# Nanobody recognition of an AbrB/MazE/SpoVT family protein

The target is an AbrB/MazE/SpoVT family DNA-binding domain-containing protein from Microbacterium.

Target sequence: MSGLLVHGPRMIGARRQLSIPRRVLVSAGIEVPGRVRFEVAEGVVCVRRAEEGEEGAQMVSKVGQLVTPPWVMQTLGVGVGGAIYARPRADAVVEVLAGSRLQFELEGAA

Starting nanobody, numbered sequentially along its chain: QVQLQESGGGLVQPGGSLRLSCAASGTISNFDDAGWYRQAPGKERELVASILDGYGPLYAESVEGRFTISRDNVKNTLYLQMNSLKPEDTAMYYCRDFDTDSWGQGTQVTVSS

This is the structural model for those sequences.
């Protein structure tokens, strides 16, 4: 039985702060506190577990707080106060989606 | 304080099956948010499967389709059904309750002919 449910909405804060619940991060295999980085995989913005010394890596806090790089908001098409959703995946990845992308996926799945 | 104890490990031939159990005792654990991890010699511990209350399970790519995580709220037990076992699945397996951040002591699974 597989459940790929999204978690959210979460709002991007004034200093590009984003909080992904600890339970979502840990369920995907990302320890908190822990090292992560943002990237784009197959057209989707993702947070994934990062290795020590990896460029662009940051620490996600014990409570799941991290800072979105400036390019993330531009890529998602959202600004400060914009809503995003988190979709955990196996193998230490959490996808970060704007509501419009999620709606597009649900409507255009054919 | 929650205490977790795994059982069900052992030696099995490739293609075989095992069911791991994780029993909770102590104050509170319903395994609402929980997972199974494994650690092979010389490797880092990795998540194998997880479950979140109200959501479906997630699996590592290497075990998807072969392993099934489940829980029994009456027995307060977390399970990992492992089918089609491969030598690569050989590891110490641990359960973890995400809410209390408690770990079991582990149970060894060895897949060898």
């Amino acid at each position: 039985m597989s459940g790929l449910l999204v978690h959210g909405p979460r709002m991007i804060g004034a200093r590009r702060q984003l909080s992904i619940p600890r339970r979502v991060l840990v369920s995907a295999g990302i320890e908190v506190p822990g090292r992560v980085r943002f990237e784009v995989a197959e057209g989707v913005v993702c947070v994934r577990r990062a290795e020590e010394g990896e460029e662009g890596a940051q620490m996600v806090s014990k409570v799941g707080q991290l800072v979105t790089p400036p390019w993330v908001m531009q890529t998602l098409g959202v600004g400060v106060g914009g809503a995003i959703y988190a979709r955990p995946r196996a193998d230490a990845v959490v996808e970060v989606l704007a509501g419009s992308r999620l709606q597009f996926e649900l409507e255009g799945a054919a | 304080q929650v205490q977790l104890q795994e059982s069900g490990g052992g030696l099995v031939q490739p293609g075989g099956s095992l069911r791991l159990s994780c029993a909770a005792s102590g104050t509170i654990s319903n395994f609402d948010d929980a997972g199974w991890y494994r650690q092979a010699p010389g490797k880092e511990r990795e998540l194998v499967a997880s479950i979140l209350d109200g959501y479906g399970p997630l699996y590592a790519e290497s075990v998807e389709g072969r392993f099934t995580i489940s829980r029994d709220n009456v027995k307060n037990t977390l399970y990992l059904q492992m089918n089609s076992l491969k030598p690569e699945d050989t590891a110490m397996y641990y359960c973890r309750d995400f809410d209390t951040d408690s770990w079991g002591q582990g149970t060894q699974v060895t897949v060898s002919s």

All structures and effects on binding described here come from computation rather than experiment.

## CDR1 and CDR2 at the binding face

With D33->Y in CDR1, the binder is predicted to bind less well. The aspartate forms a salt bridge with target R23, whereas the tyrosine candidate has no reliable pose. The ring may be too bulky here, although this edit alone cannot separate added size from lost charge.

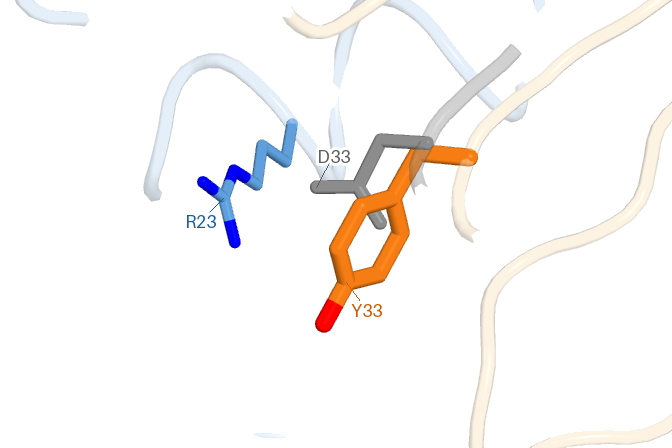
D33->Y beside target R23, with the old side chain gray, the new one orange and target residues blue. Here and below, any dashes link polar atoms that lie close in one sampled model; a bond that most other predictions lack is treated as absent in the text.

Predicted affinity decreases with L58->F in CDR2, so the starting design remains the current lead. Leucine rests against target P88, and a larger, rigid ring may fit that spot poorly. No dependable pose emerges to confirm this.

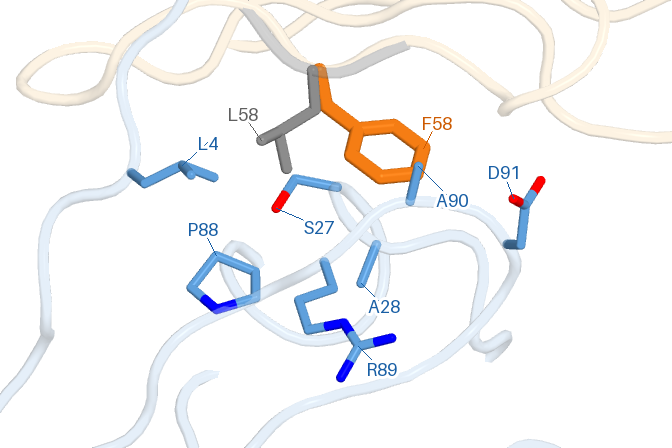
L58->F overlaid on the earlier pose, near target S27, A28 and P88 to D91.

Relative to the current lead, G56->P/Y59->V in CDR2 makes the modelled interaction stronger, and both edits are carried forward. Glycine has no steady contact, while proline lies against target L5. Binder position 59 only grazes target A90, before and after. Proline may add nonpolar contact and stiffen the loop, but neither edit can be credited separately.

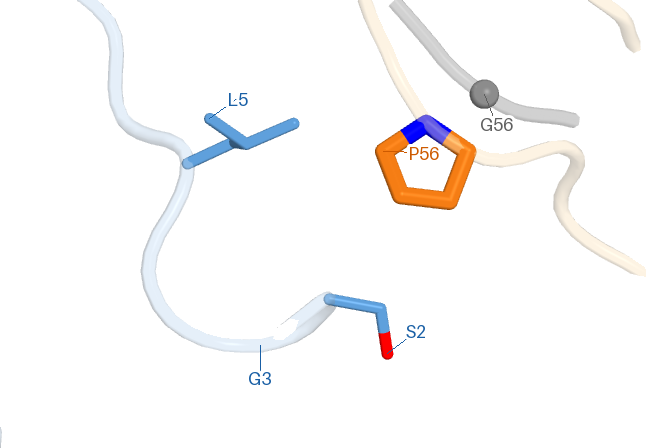
G56->P with target S2, G3 and L5.

Introduced into the current lead, D53->V/V59->Y produces a large predicted loss in binding. Binder D53 hydrogen-bonds to target R23 through its backbone, and the restored tyrosine replaces a valine that hardly reaches target A90. Valine at 53 might distort the loop, but the pose is uncertain and the two effects cannot be separated.

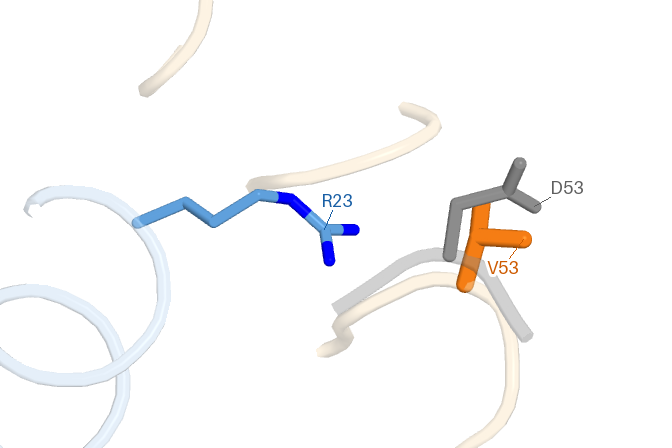
D53->V beside target R23.

With D53->S/R96->Y, the binder is expected to hold the target far less firmly, and it finds no convincing pose. In CDR3, R96 forms a salt bridge with target E31 despite lying near the like-charged target R22. Tyrosine cannot supply that charge pairing, though losing binder D53 could also be responsible.

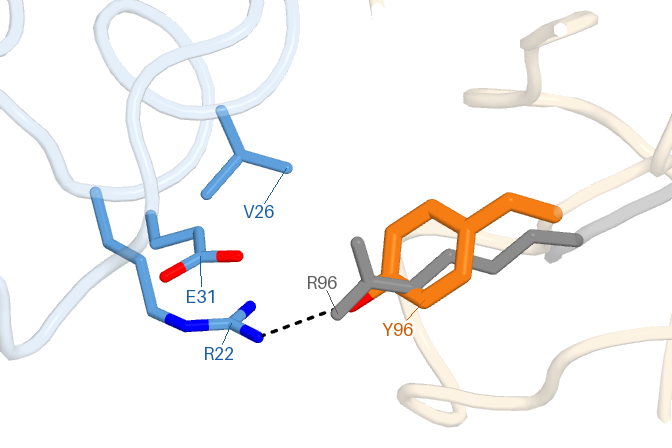
R96->Y among target R22, V26 and E31.

## Along the target's helix

There is reason to expect that F98->I in CDR3 makes binding stronger, and this candidate becomes the current lead. Isoleucine keeps the backbone hydrogen bond to target R22 and the packing against target V26 and S27. Binder D33 also gains packing against target R23. Since position 98 keeps the same partners, the inference is that a compact, branched side chain seats better on the helix.

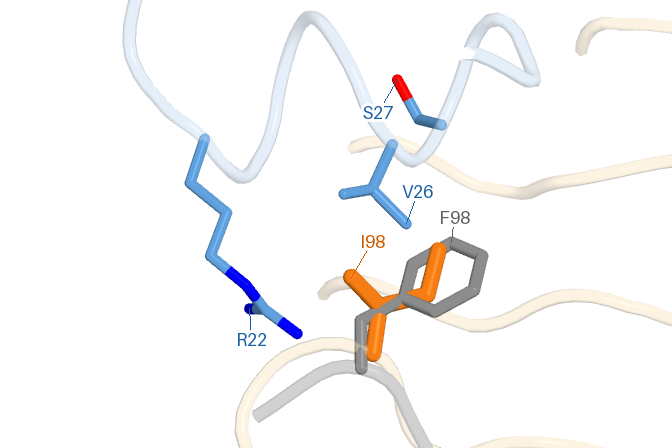
F98->I against target R22, V26 and S27.

With S50->L/L52->Y in CDR2, the binder is predicted to bind much worse. S50 touches target S27 and hydrogen-bonds to its backbone, while L52 covers target R23, V24 and S27. The pair removes the serine hydroxyl and enlarges both side chains. Crowding at the helix is plausible, but no trustworthy pose shows it.

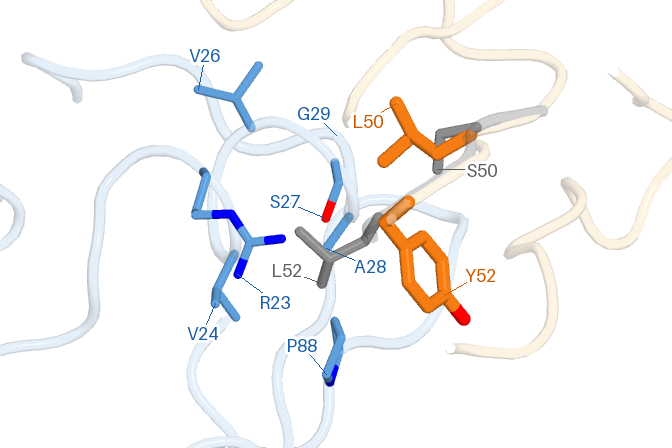
S50->L/L52->Y overlaid on the earlier pose, near target R23, V24, S27 and A28.

## The target's N-terminal loop and helix face

Computed affinity falls sharply with Y55->W/D99->F, and the current lead stands. In CDR2, Y55 lies along target L5, V6 and H7, hydrogen-bonding to the backbone of V6 and H7. In CDR3, D99 only brushes target R22 and R23. The candidate, which has no settled pose, gives up both a hydroxyl and a charge suited to those arginines, and either could matter.

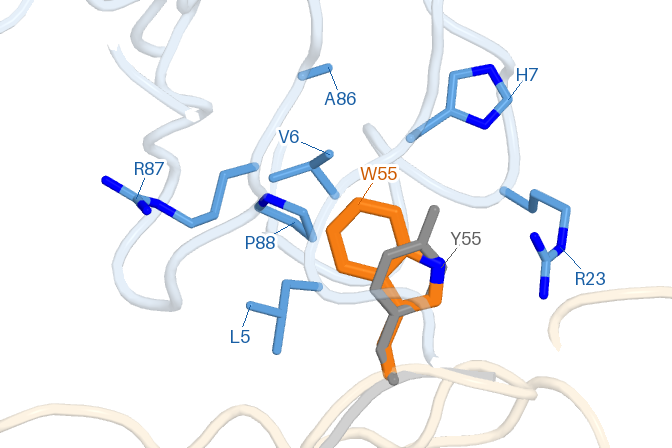
Y55->W overlaid on the earlier pose, near target L5, V6, H7 and P88.

Relative to the current lead, D101->W in CDR3 makes the predicted interaction far weaker, leaving the pose unresolved. D101 forms a salt bridge with target R22 in the starting design but scarcely touches it in the current lead. So light a contact does not explain the loss, which may reflect longer-range attraction or a loop that cannot accommodate tryptophan.

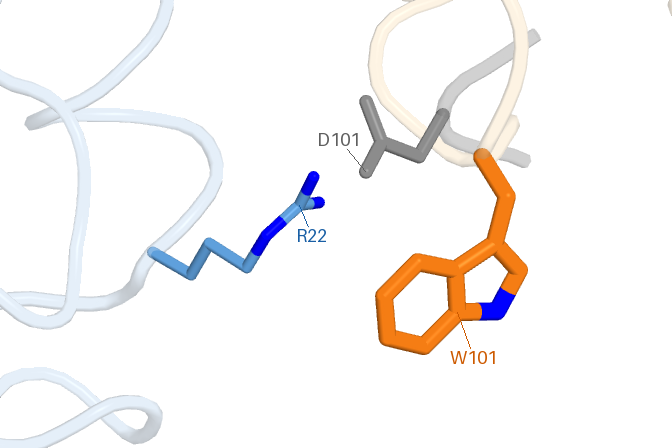
D101->W overlaid on the earlier pose, beside target R22.

Introduced alone, S50->D produces a large loss in modelled binding, with no reliable pose. Serine can donate a hydrogen bond to the backbone of target S27. Aspartate normally cannot, and it brings a charge that is costly to bury. Together with the earlier leucine candidate, this suggests a site for a small, neutral hydroxyl.

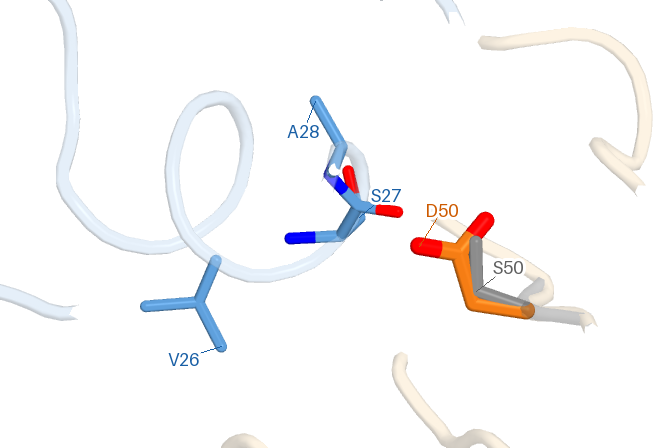
S50->D overlaid on the earlier pose, near target V26, S27 and A28.

With I98->M, the binder is predicted to grip the target much less firmly, and its placement becomes uncertain. Methionine is also hydrophobic, and its backbone could in principle still bond to target R22. Shape therefore seems to matter: a long, flexible chain may not reproduce the fit of isoleucine against target V26 and S27.

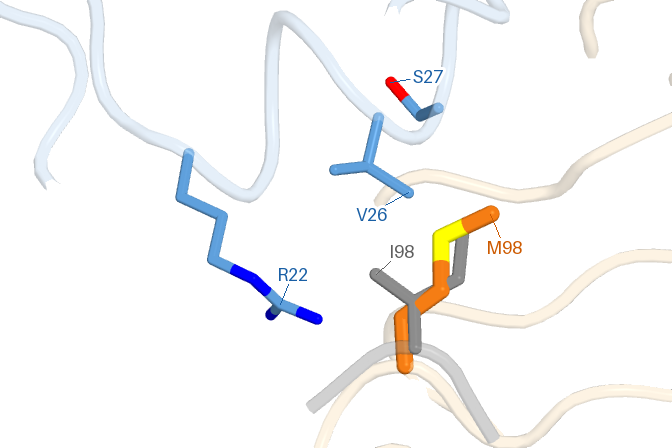
I98->M overlaid on the earlier pose, near target R22, V26 and S27.

The expectation for Y55->N/I98->A is far weaker binding. Asparagine lacks the ring that spans target L5 to H7, and alanine offers little surface to target V26 and S27. Both edits probably thin the packing, but their shares are unknown and no credible pose remains.

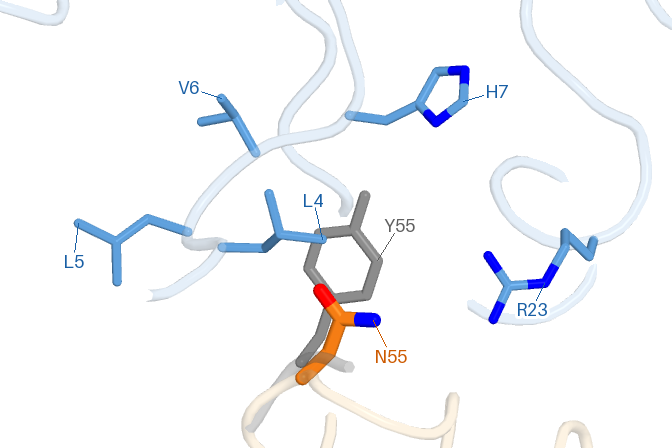
Y55->N overlaid on the earlier pose, near target L5, V6, H7 and R23.

## Around target R23 and P88

With L52->T, the binder is predicted to bind much worse and has no well-defined pose. Leucine reaches across target R23, V24 and S27. Threonine is shorter, more polar and branched close to the backbone, so it may cover that patch poorly.

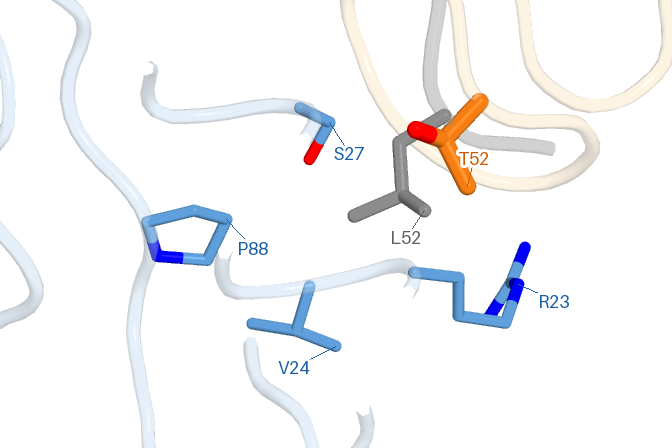
L52->T overlaid on the earlier pose, near target R23, V24, S27 and P88.

Modelled affinity drops steeply with Y55->W alone, showing that this edit suffices for a loss without D99->F. The pose is again uncertain. Tryptophan remains aromatic, so the target's N-terminal loop seems to need more than a ring, perhaps the particular outline of tyrosine and its hydroxyl.

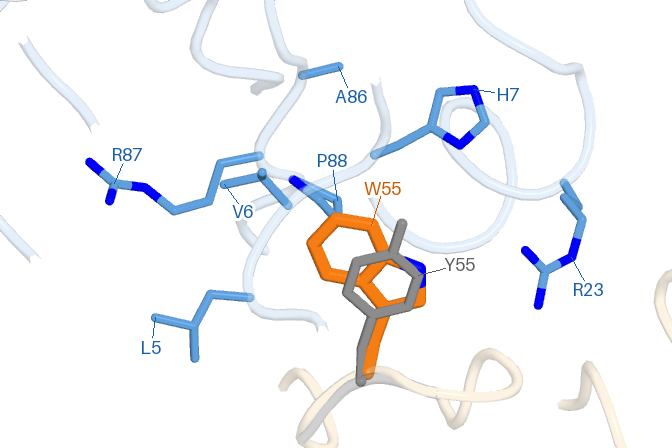
Y55->W overlaid on the earlier pose, near target L5, V6, H7 and P88.

Relative to the current lead, L58->E makes the computed interaction much weaker. Leucine here contacts target P88 and R89. Glutamate might seem a natural partner for the arginine, yet no firm pose results. Given the earlier phenylalanine result, this site appears to prefer nonpolar packing of moderate size.

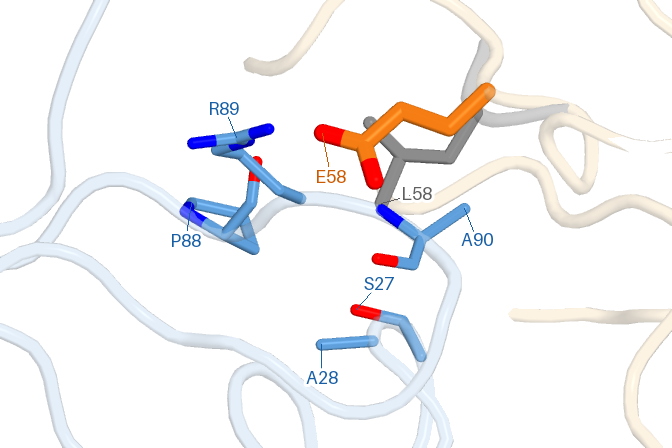
L58->E overlaid on the earlier pose, near target P88, R89 and A90.

Introduced into the current lead, D33->A produces a large predicted gain in binding and is carried forward. Alanine gives up the salt bridge with target R23 but still packs against it. Binder D99 now forms a salt bridge with that arginine, and binder D101 regains one with target R22. Binder Y55 reaches target P88, while framework residue L47 loses contact with target A28.

A small side chain at 33 may let the arginine pair with CDR3 instead. This also suggests that the earlier tyrosine suffers from its bulk more than from lost charge.

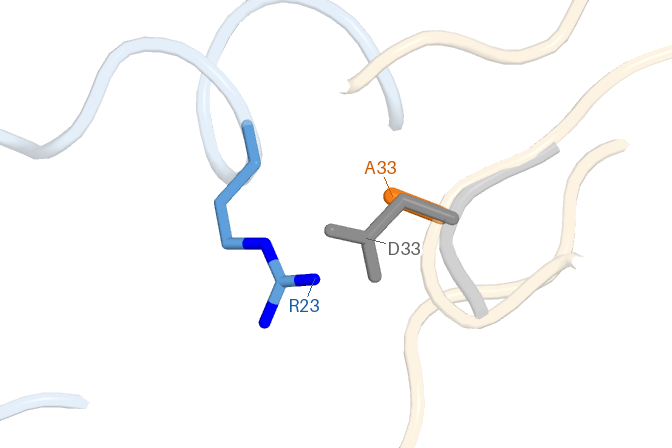
D33->A beside target R23.

There is reason to expect that L52->I/Y55->R makes binding far weaker, so the current lead is retained. Isoleucine shifts the branch point of a side chain fitted against target R23, V24 and S27. Arginine replaces a ring that contacts target L5, V6 and P88, along with a hydrogen bond to the backbone of target H7. Either edit could be responsible, and no dependable pose distinguishes them.

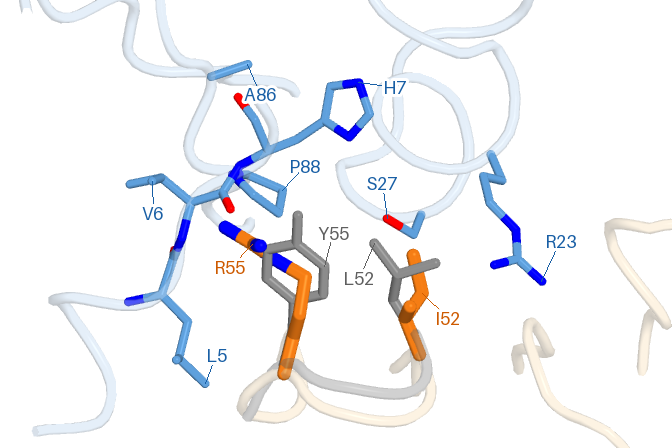
L52->I/Y55->R overlaid on the earlier pose, near target L5 to H7, R23, S27 and P88.

## The interface as a whole

The best design carries D33->A/G56->P/Y59->V/F98->I. It has a confidently modelled interface and is predicted to bind far better than the starting nanobody.

Final sequence: QVQLQESGGGLVQPGGSLRLSCAASGTISNFDAAGWYRQAPGKERELVASILDGYPPLVAESVEGRFTISRDNVKNTLYLQMNSLKPEDTAMYYCRDIDTDSWGQGTQVTVSS

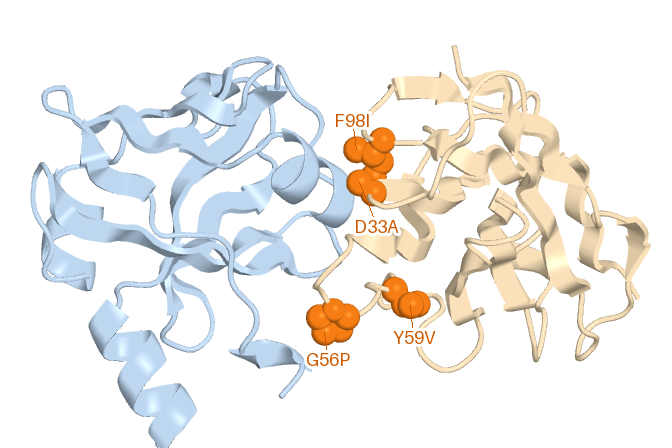
The final complex, with the target pale blue, the binder pale orange and side chains that differ from the start as orange spheres.

The predictions favor a close fit to the target helix spanning R22 to S27. On the binder, this means a small alanine at 33, a serine hydroxyl at 50, leucine at 52 and a compact isoleucine at 98. Charge appears best placed in CDR3, where D99 pairs with target R23, D101 with target R22, and R96 with target E31.

Beside the helix, the models favor binder Y55 against the target's N-terminal loop and binder L58 against target P88 to A90. Binder P56, which ends up touching target S2, and V59 are supported only as a pair. Keeping binder D53 is prudent, though it is never edited alone.

The predictions disfavor large aromatics at binder positions 33, 58 and 101, acids at 50 and 58, and threonine at 52. Even the seemingly mild Y55->W and I98->M are disfavored. Shape appears to count as much as chemical class here, and a salt bridge can be worth giving up when another residue can take it over.